Scientist: The target is a putative Se/S carrier protein-like domain-containing protein from Tissierellia: MIVVTFHQLTDALMFEESAKKNEPEFRLIPVPRKISSSCGLAARTAMSVEDVKRILAEEGIESDGIYKEENNDYLKL

The starting design is a 76-residue minibinder: SRDRAEEFARELEDAFERYQRGELGAARVRRVIEALLSRLEDGPASEEVFGDASPESIEEAKALAQEVLRQLEADQ

How does it sit?

Colleague: Every structure and binding effect here is computed, not measured. The binder's first helix sets Arg4, Glu7, Phe8 and Glu11 around target Leu9 and Thr10. Its second helix covers target Thr10, Leu13 and Met14, with binder Arg28 and Arg31 reaching target Glu59, and binder Arg39 pairing with target Glu16. A binder loop carrying Glu48 and Val49 lies by target Arg27, Leu28 and Leu41.

Scientist: Judge each candidate against the incumbent, the best design so far. True or false: Arg28 to Leu would boost predicted affinity.

Colleague: False; it drops sharply. Arg28 lies against target Met14 and hydrogen-bonds to the target's Glu59 backbone. Leucine's side chain cannot make that bond, which may be why no reliable pose emerges.

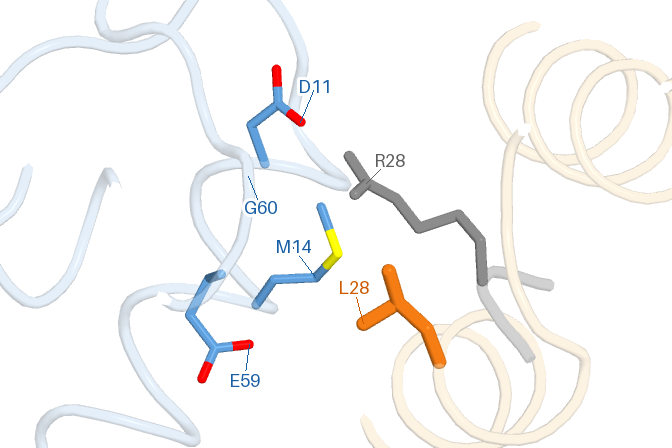
Arg28 to Leu, with the old side chain gray, the new one orange, and target Asp11, Met14, Glu59 and Gly60 blue. Dashes in these pictures mark polar contacts in a single prediction; the text follows the consensus of the predictions, so the two can differ.

Scientist: Say whether Gly25 to Ser raises predicted binding.

Colleague: It does, and this becomes the incumbent. Neither residue keeps contact with the target, so the interface offers no explanation. Serine might steady this binder loop, being less flexible than glycine.

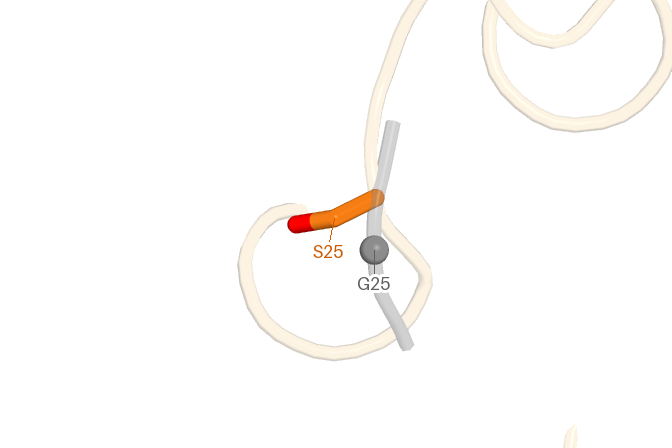
Gly25 to Ser, with no target residue near enough to draw.

Scientist: Describe the change in predicted affinity from Glu48 to Leu.

Colleague: It falls. The loop glutamate only grazes the target, whereas leucine settles against target Leu28, Ile29, Pro30 and Leu41. However, binder Leu36 loses target Leu13, so the new packing may come at a cost elsewhere.

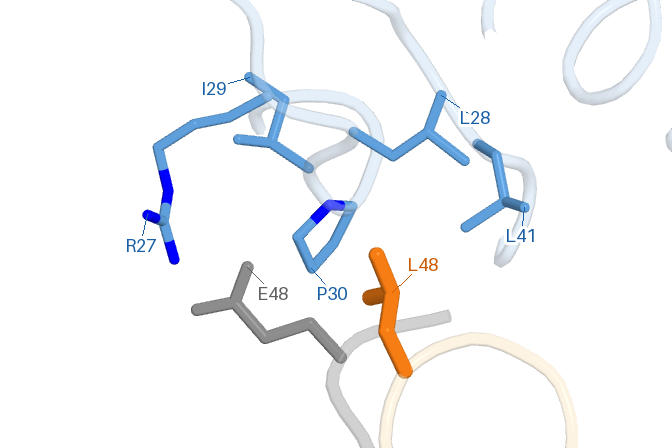
Glu48 to Leu, beside target Arg27, Leu28, Ile29, Pro30 and Leu41.

Scientist: Pick the word for modelled binding with Glu11 to Gln: stronger or weaker?

Colleague: Much weaker. Glu11 hydrogen-bonds to the backbone of target Leu9 and Thr10, and to the Thr10 side chain. Glutamine keeps only the backbone bonds, and binder Arg31 leaves target Met14. A neutral amide seems a poor substitute for the carboxylate.

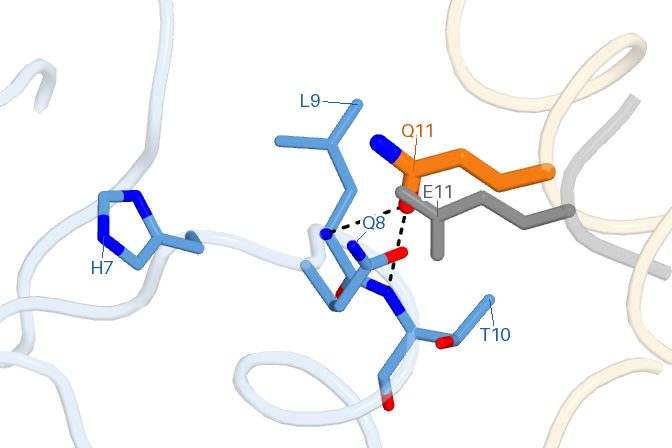
Glu11 to Gln, beside target His7, Gln8, Leu9 and Thr10.

Scientist: True or false: Glu11 to Asp would boost computed affinity.

Colleague: False; it falls steeply, with no dependable pose. Aspartate keeps the charge but is one carbon shorter, probably too short to reproduce glutamate's bonds to target Leu9 and Thr10.

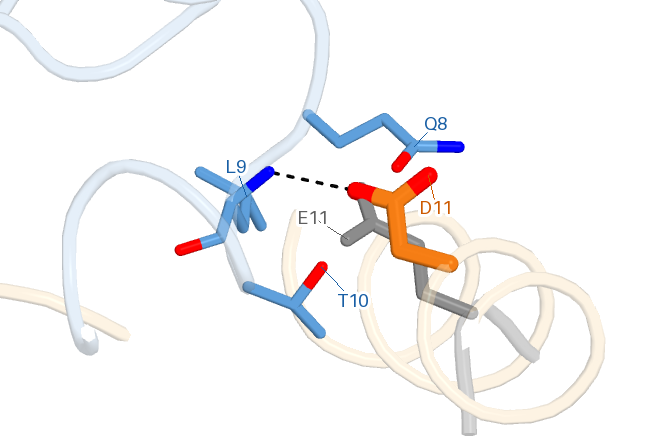
Glu11 to Asp, near target Gln8, Leu9 and Thr10.

Scientist: Say whether Arg39 to Lys with Val49 to Leu raises predicted binding.

Colleague: It doesn't; binding is about flat, and the incumbent stays. Lysine preserves the salt bridge to target Glu16, though near the like-charged target Lys20, and leucine still meets target Leu28. Both appear to do much the same job as before.

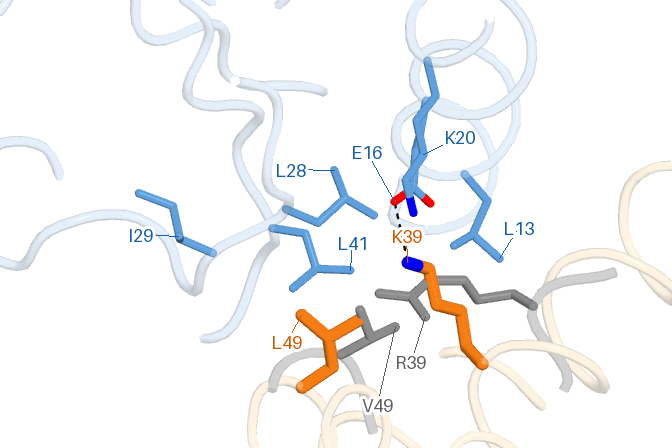
Arg39 to Lys and Val49 to Leu, with target Leu13, Glu16, Lys20 and Leu28.

Scientist: Describe how predicted affinity responds to Glu11 to Trp.

Colleague: It plunges, and the binder cannot be placed with confidence. The bulky ring presumably cannot replace an acid accepting hydrogen bonds from target Leu9 and Thr10.

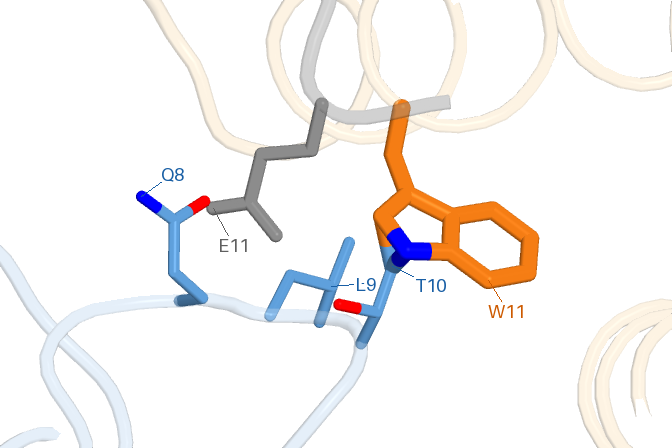
Glu11 to Trp, near target Gln8, Leu9 and Thr10.

Scientist: Leu36 to Phe with Asp42 to Ala: stronger or weaker predicted binding?

Colleague: Stronger, and both edits carry forward. On the second helix, Phe36 touches target Leu13 less than leucine did, while position 42 has no lasting contact before or after. Binder Arg31 and Ser38 gain hydrogen bonds to target Ser18 and Glu17 respectively, although binder Phe8 loses some packing. The helix may sit better, but neither edit can be credited alone.

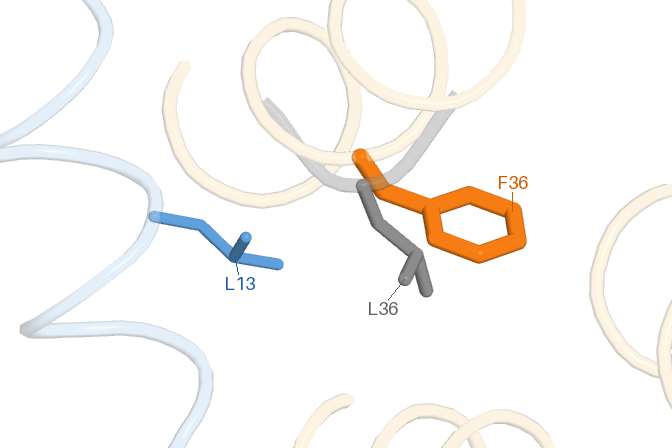
Leu36 to Phe, beside target Leu13.

Scientist: True or false: Glu11 to Asp with Arg39 to Phe would boost expected affinity.

Colleague: False; it goes far down. Asp11 bonds to the target's Leu9 backbone but loses the hydrogen bonds to target Thr10. Phe39 meets target Leu13 and Leu28 but gives up the salt bridge to target Glu16. Aspartate was already damaging alone, so phenylalanine's share is unclear.

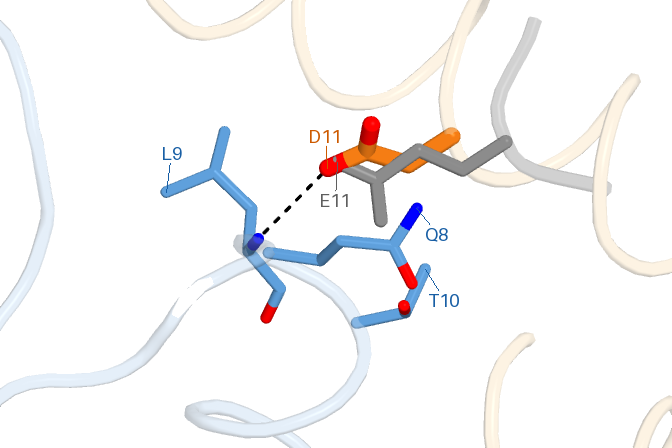
Glu11 to Asp, with target Gln8, Leu9 and Thr10.

Scientist: Say whether Glu11 to Lys with Glu48 to Lys raises modelled binding.

Colleague: It doesn't; it lowers it greatly, leaving no trustworthy pose. Glu48 only brushed target Leu28, so the likelier cause is a positive donor replacing the acceptor facing target Leu9 and Thr10, though the edits aren't separated.

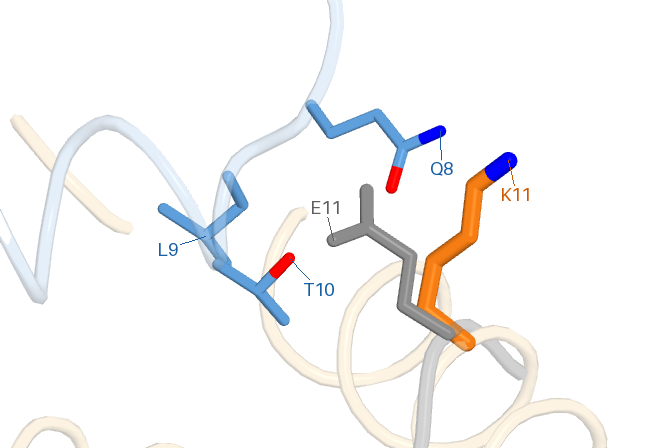
Glu11 to Lys, near target Gln8, Leu9 and Thr10.

Scientist: Describe the change in predicted affinity from Arg31 to Val with Glu48 to Gln.

Colleague: It falls. Valine still touches target Met14, but loses arginine's salt bridges to target Glu17 and Glu59 and its hydrogen bonds to target Ser18 and the Met14 backbone. Gln48 gives up only a faint contact. Losing the arginine probably matters more, though neither edit appears alone.

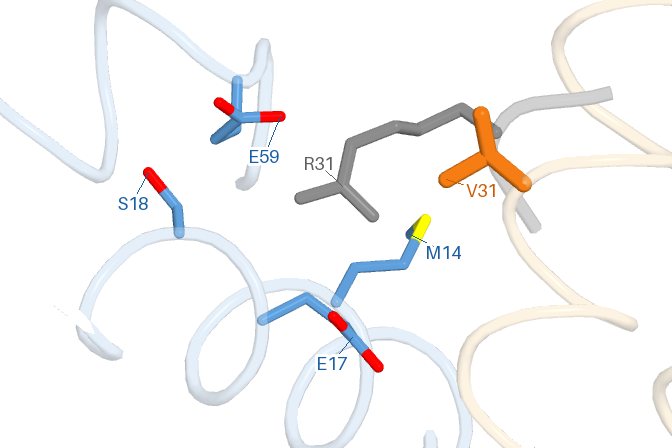
Arg31 to Val, among target Met14, Glu17, Ser18 and Glu59.

Scientist: Pick the word for computed binding with Ala35 to Tyr: stronger or weaker?

Colleague: Far weaker. Alanine nestles against target Leu13 and Met14. Tyrosine gains a hydrogen bond to target Glu16 but leaves Met14, and binder Arg31 loses its hydrogen bonds to target Met14 and Ser18. The ring probably wedges the helices apart.

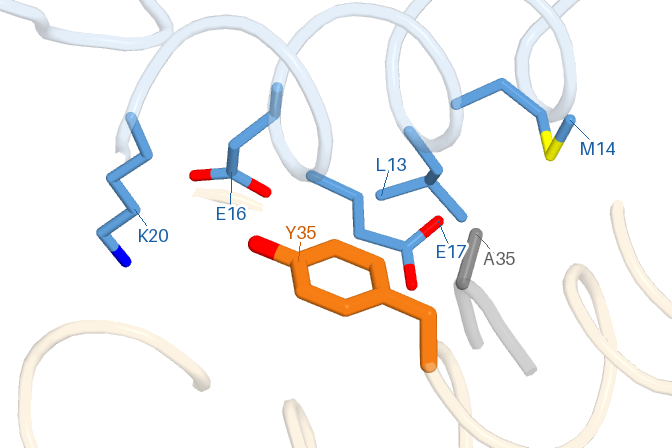
Ala35 to Tyr, among target Leu13, Met14, Glu16 and Glu17.

Scientist: True or false: Glu48 to Tyr would boost predicted affinity.

Colleague: False; it stays roughly level, so Glu48 remains. Tyrosine turns a glancing contact into packing with target Ile29, Pro30 and Leu41, but binder Arg31 loses packing, and Ser38 a hydrogen bond, with target Glu17. These changes may cancel.

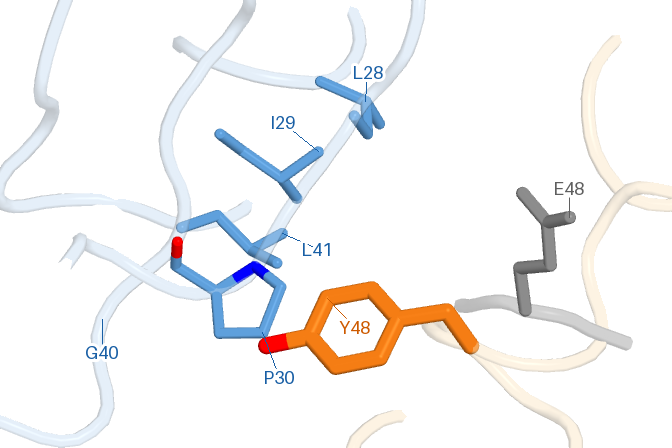
Glu48 to Tyr, beside target Leu28, Ile29, Pro30 and Leu41.

Scientist: Say whether Val32 to Met with Val49 to Ala raises expected binding.

Colleague: It does, and both join the incumbent. Met32, on the second helix, covers target Thr10 and Met14 as valine did. Ala49 eases off target Leu28 and Leu41, while binder Phe50 gains target Leu13. Methionine may fit more snugly, or alanine may let the loop resettle; their contributions aren't separable.

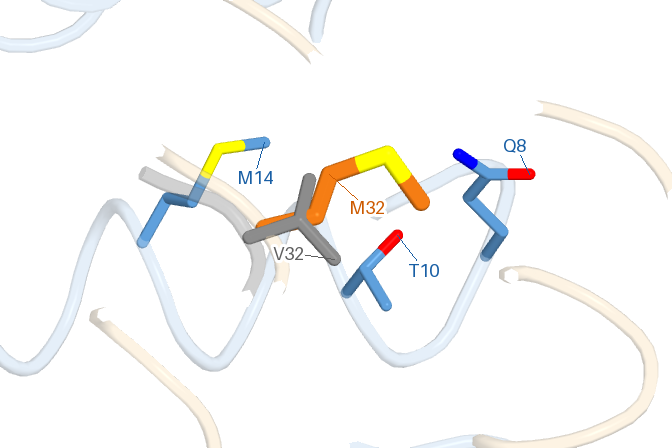
Val32 to Met, beside target Gln8, Thr10 and Met14.

Scientist: Describe how predicted affinity responds to Glu34 to Tyr with Glu47 to Asp.

Colleague: It falls heavily, with no convincing pose. Glu34, on the second helix, sat near the like-charged target Glu17, and Glu47 in the binder's loop had no stable contact. Removing a repulsion would ordinarily help, so the contacts don't explain this.

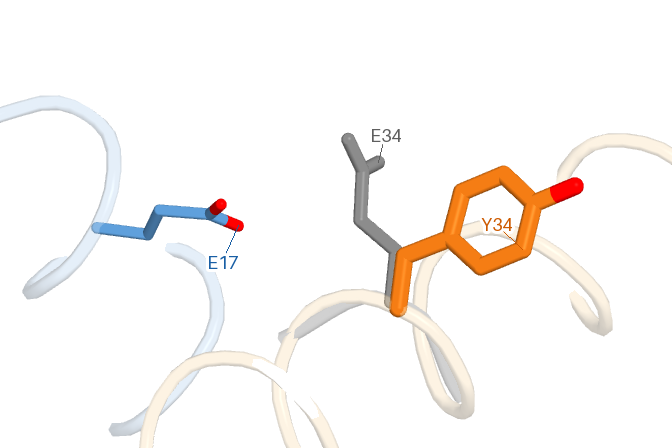
Glu34 to Tyr, laid onto the earlier design's pose, near target Glu17.

Scientist: Arg4 to Phe: stronger or weaker modelled binding?

Colleague: Weaker. Arginine lies along target Leu9 and Leu41 and hydrogen-bonds to the target's Cys39 backbone. Phenylalanine merely skims Leu9, suggesting that this spot needs reach and a polar tip.

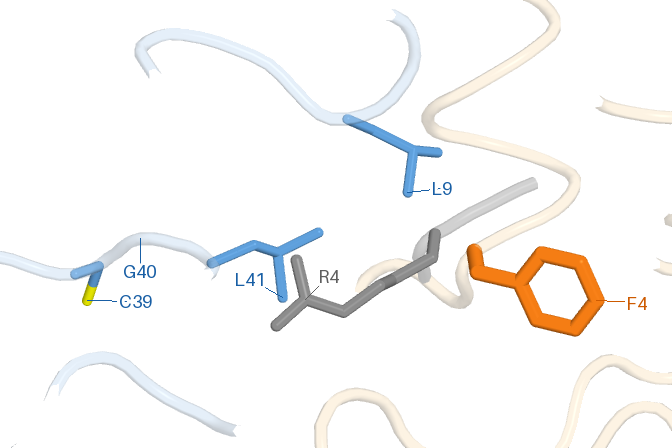
Arg4 to Phe, near target Leu9, Cys39, Gly40 and Leu41.

Scientist: True or false: Arg4 to Pro with Arg28 to Glu would boost predicted affinity.

Colleague: False; it drops sharply, and the pose is uncertain. Proline removes Arg4's reach and may disturb the first helix. Glutamate cannot donate Arg28's hydrogen bonds to the backbone of target Glu59 and Gly60, and brings negative charge to an acidic patch. Either edit could be responsible.

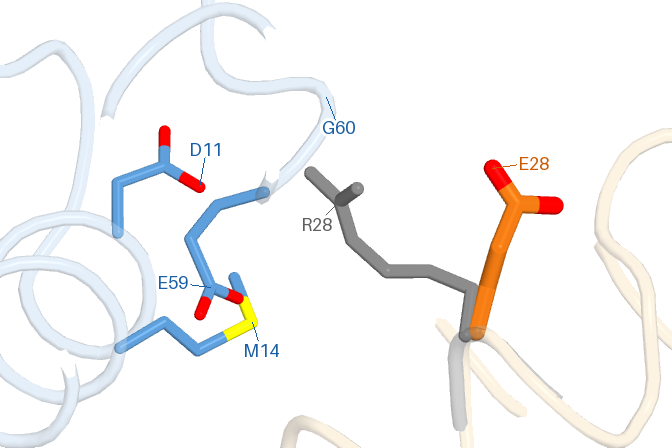
Arg28 to Glu, laid onto the earlier design's pose, near target Asp11, Met14, Glu59 and Gly60.

Scientist: Which candidate ranks highest overall?

Colleague: The one carrying Gly25 to Ser, Val32 to Met, Leu36 to Phe, Asp42 to Ala and Val49 to Ala. Its predicted binding is far better than the starting design's, with a confidently modelled interface.

Its sequence is: SRDRAEEFARELEDAFERYQRGELSAARVRRMIEAFLSRLEAGPASEEAFGDASPESIEEAKALAQEVLRQLEADQ

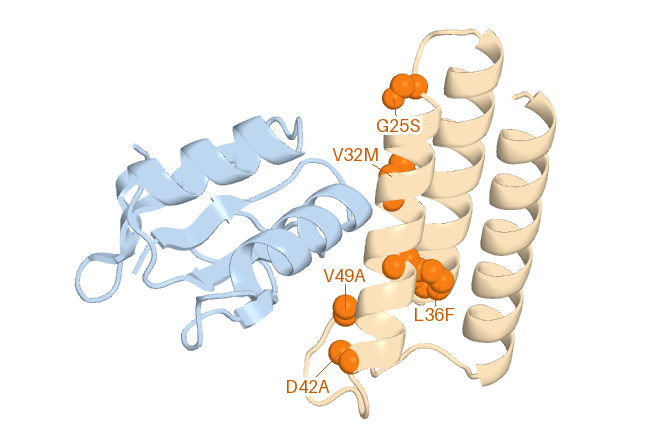
The whole final complex, target pale blue and binder pale orange, with side chains that differ from the start as orange spheres.

Scientist: What does this target want from a binder?

Colleague: Most clearly, the predictions favor glutamate at binder position 11, where both charge and length seem needed to engage target Leu9 and Thr10. They favor binder arginines at 4 and 28, and probably 31, combining packing with hydrogen bonds to the target's backbone. Binder position 39 appears to accept arginine or lysine opposite target Glu16.

Over target Thr10, Leu13 and Met14, they favor a close-fitting nonpolar face, with small Ala35 and, in the best binder, Met32 and Phe50. Binder Ser25 helps without direct contact, while Phe36 with Ala42, and Met32 with Ala49, are supported only as pairs.

They argue against replacing binder Glu11, adding bulk at 35, trading those backbone-binding arginines for hydrophobic residues, or combining Tyr34 with Asp47. Extra hydrophobic packing at binder position 48 brings no predicted gain.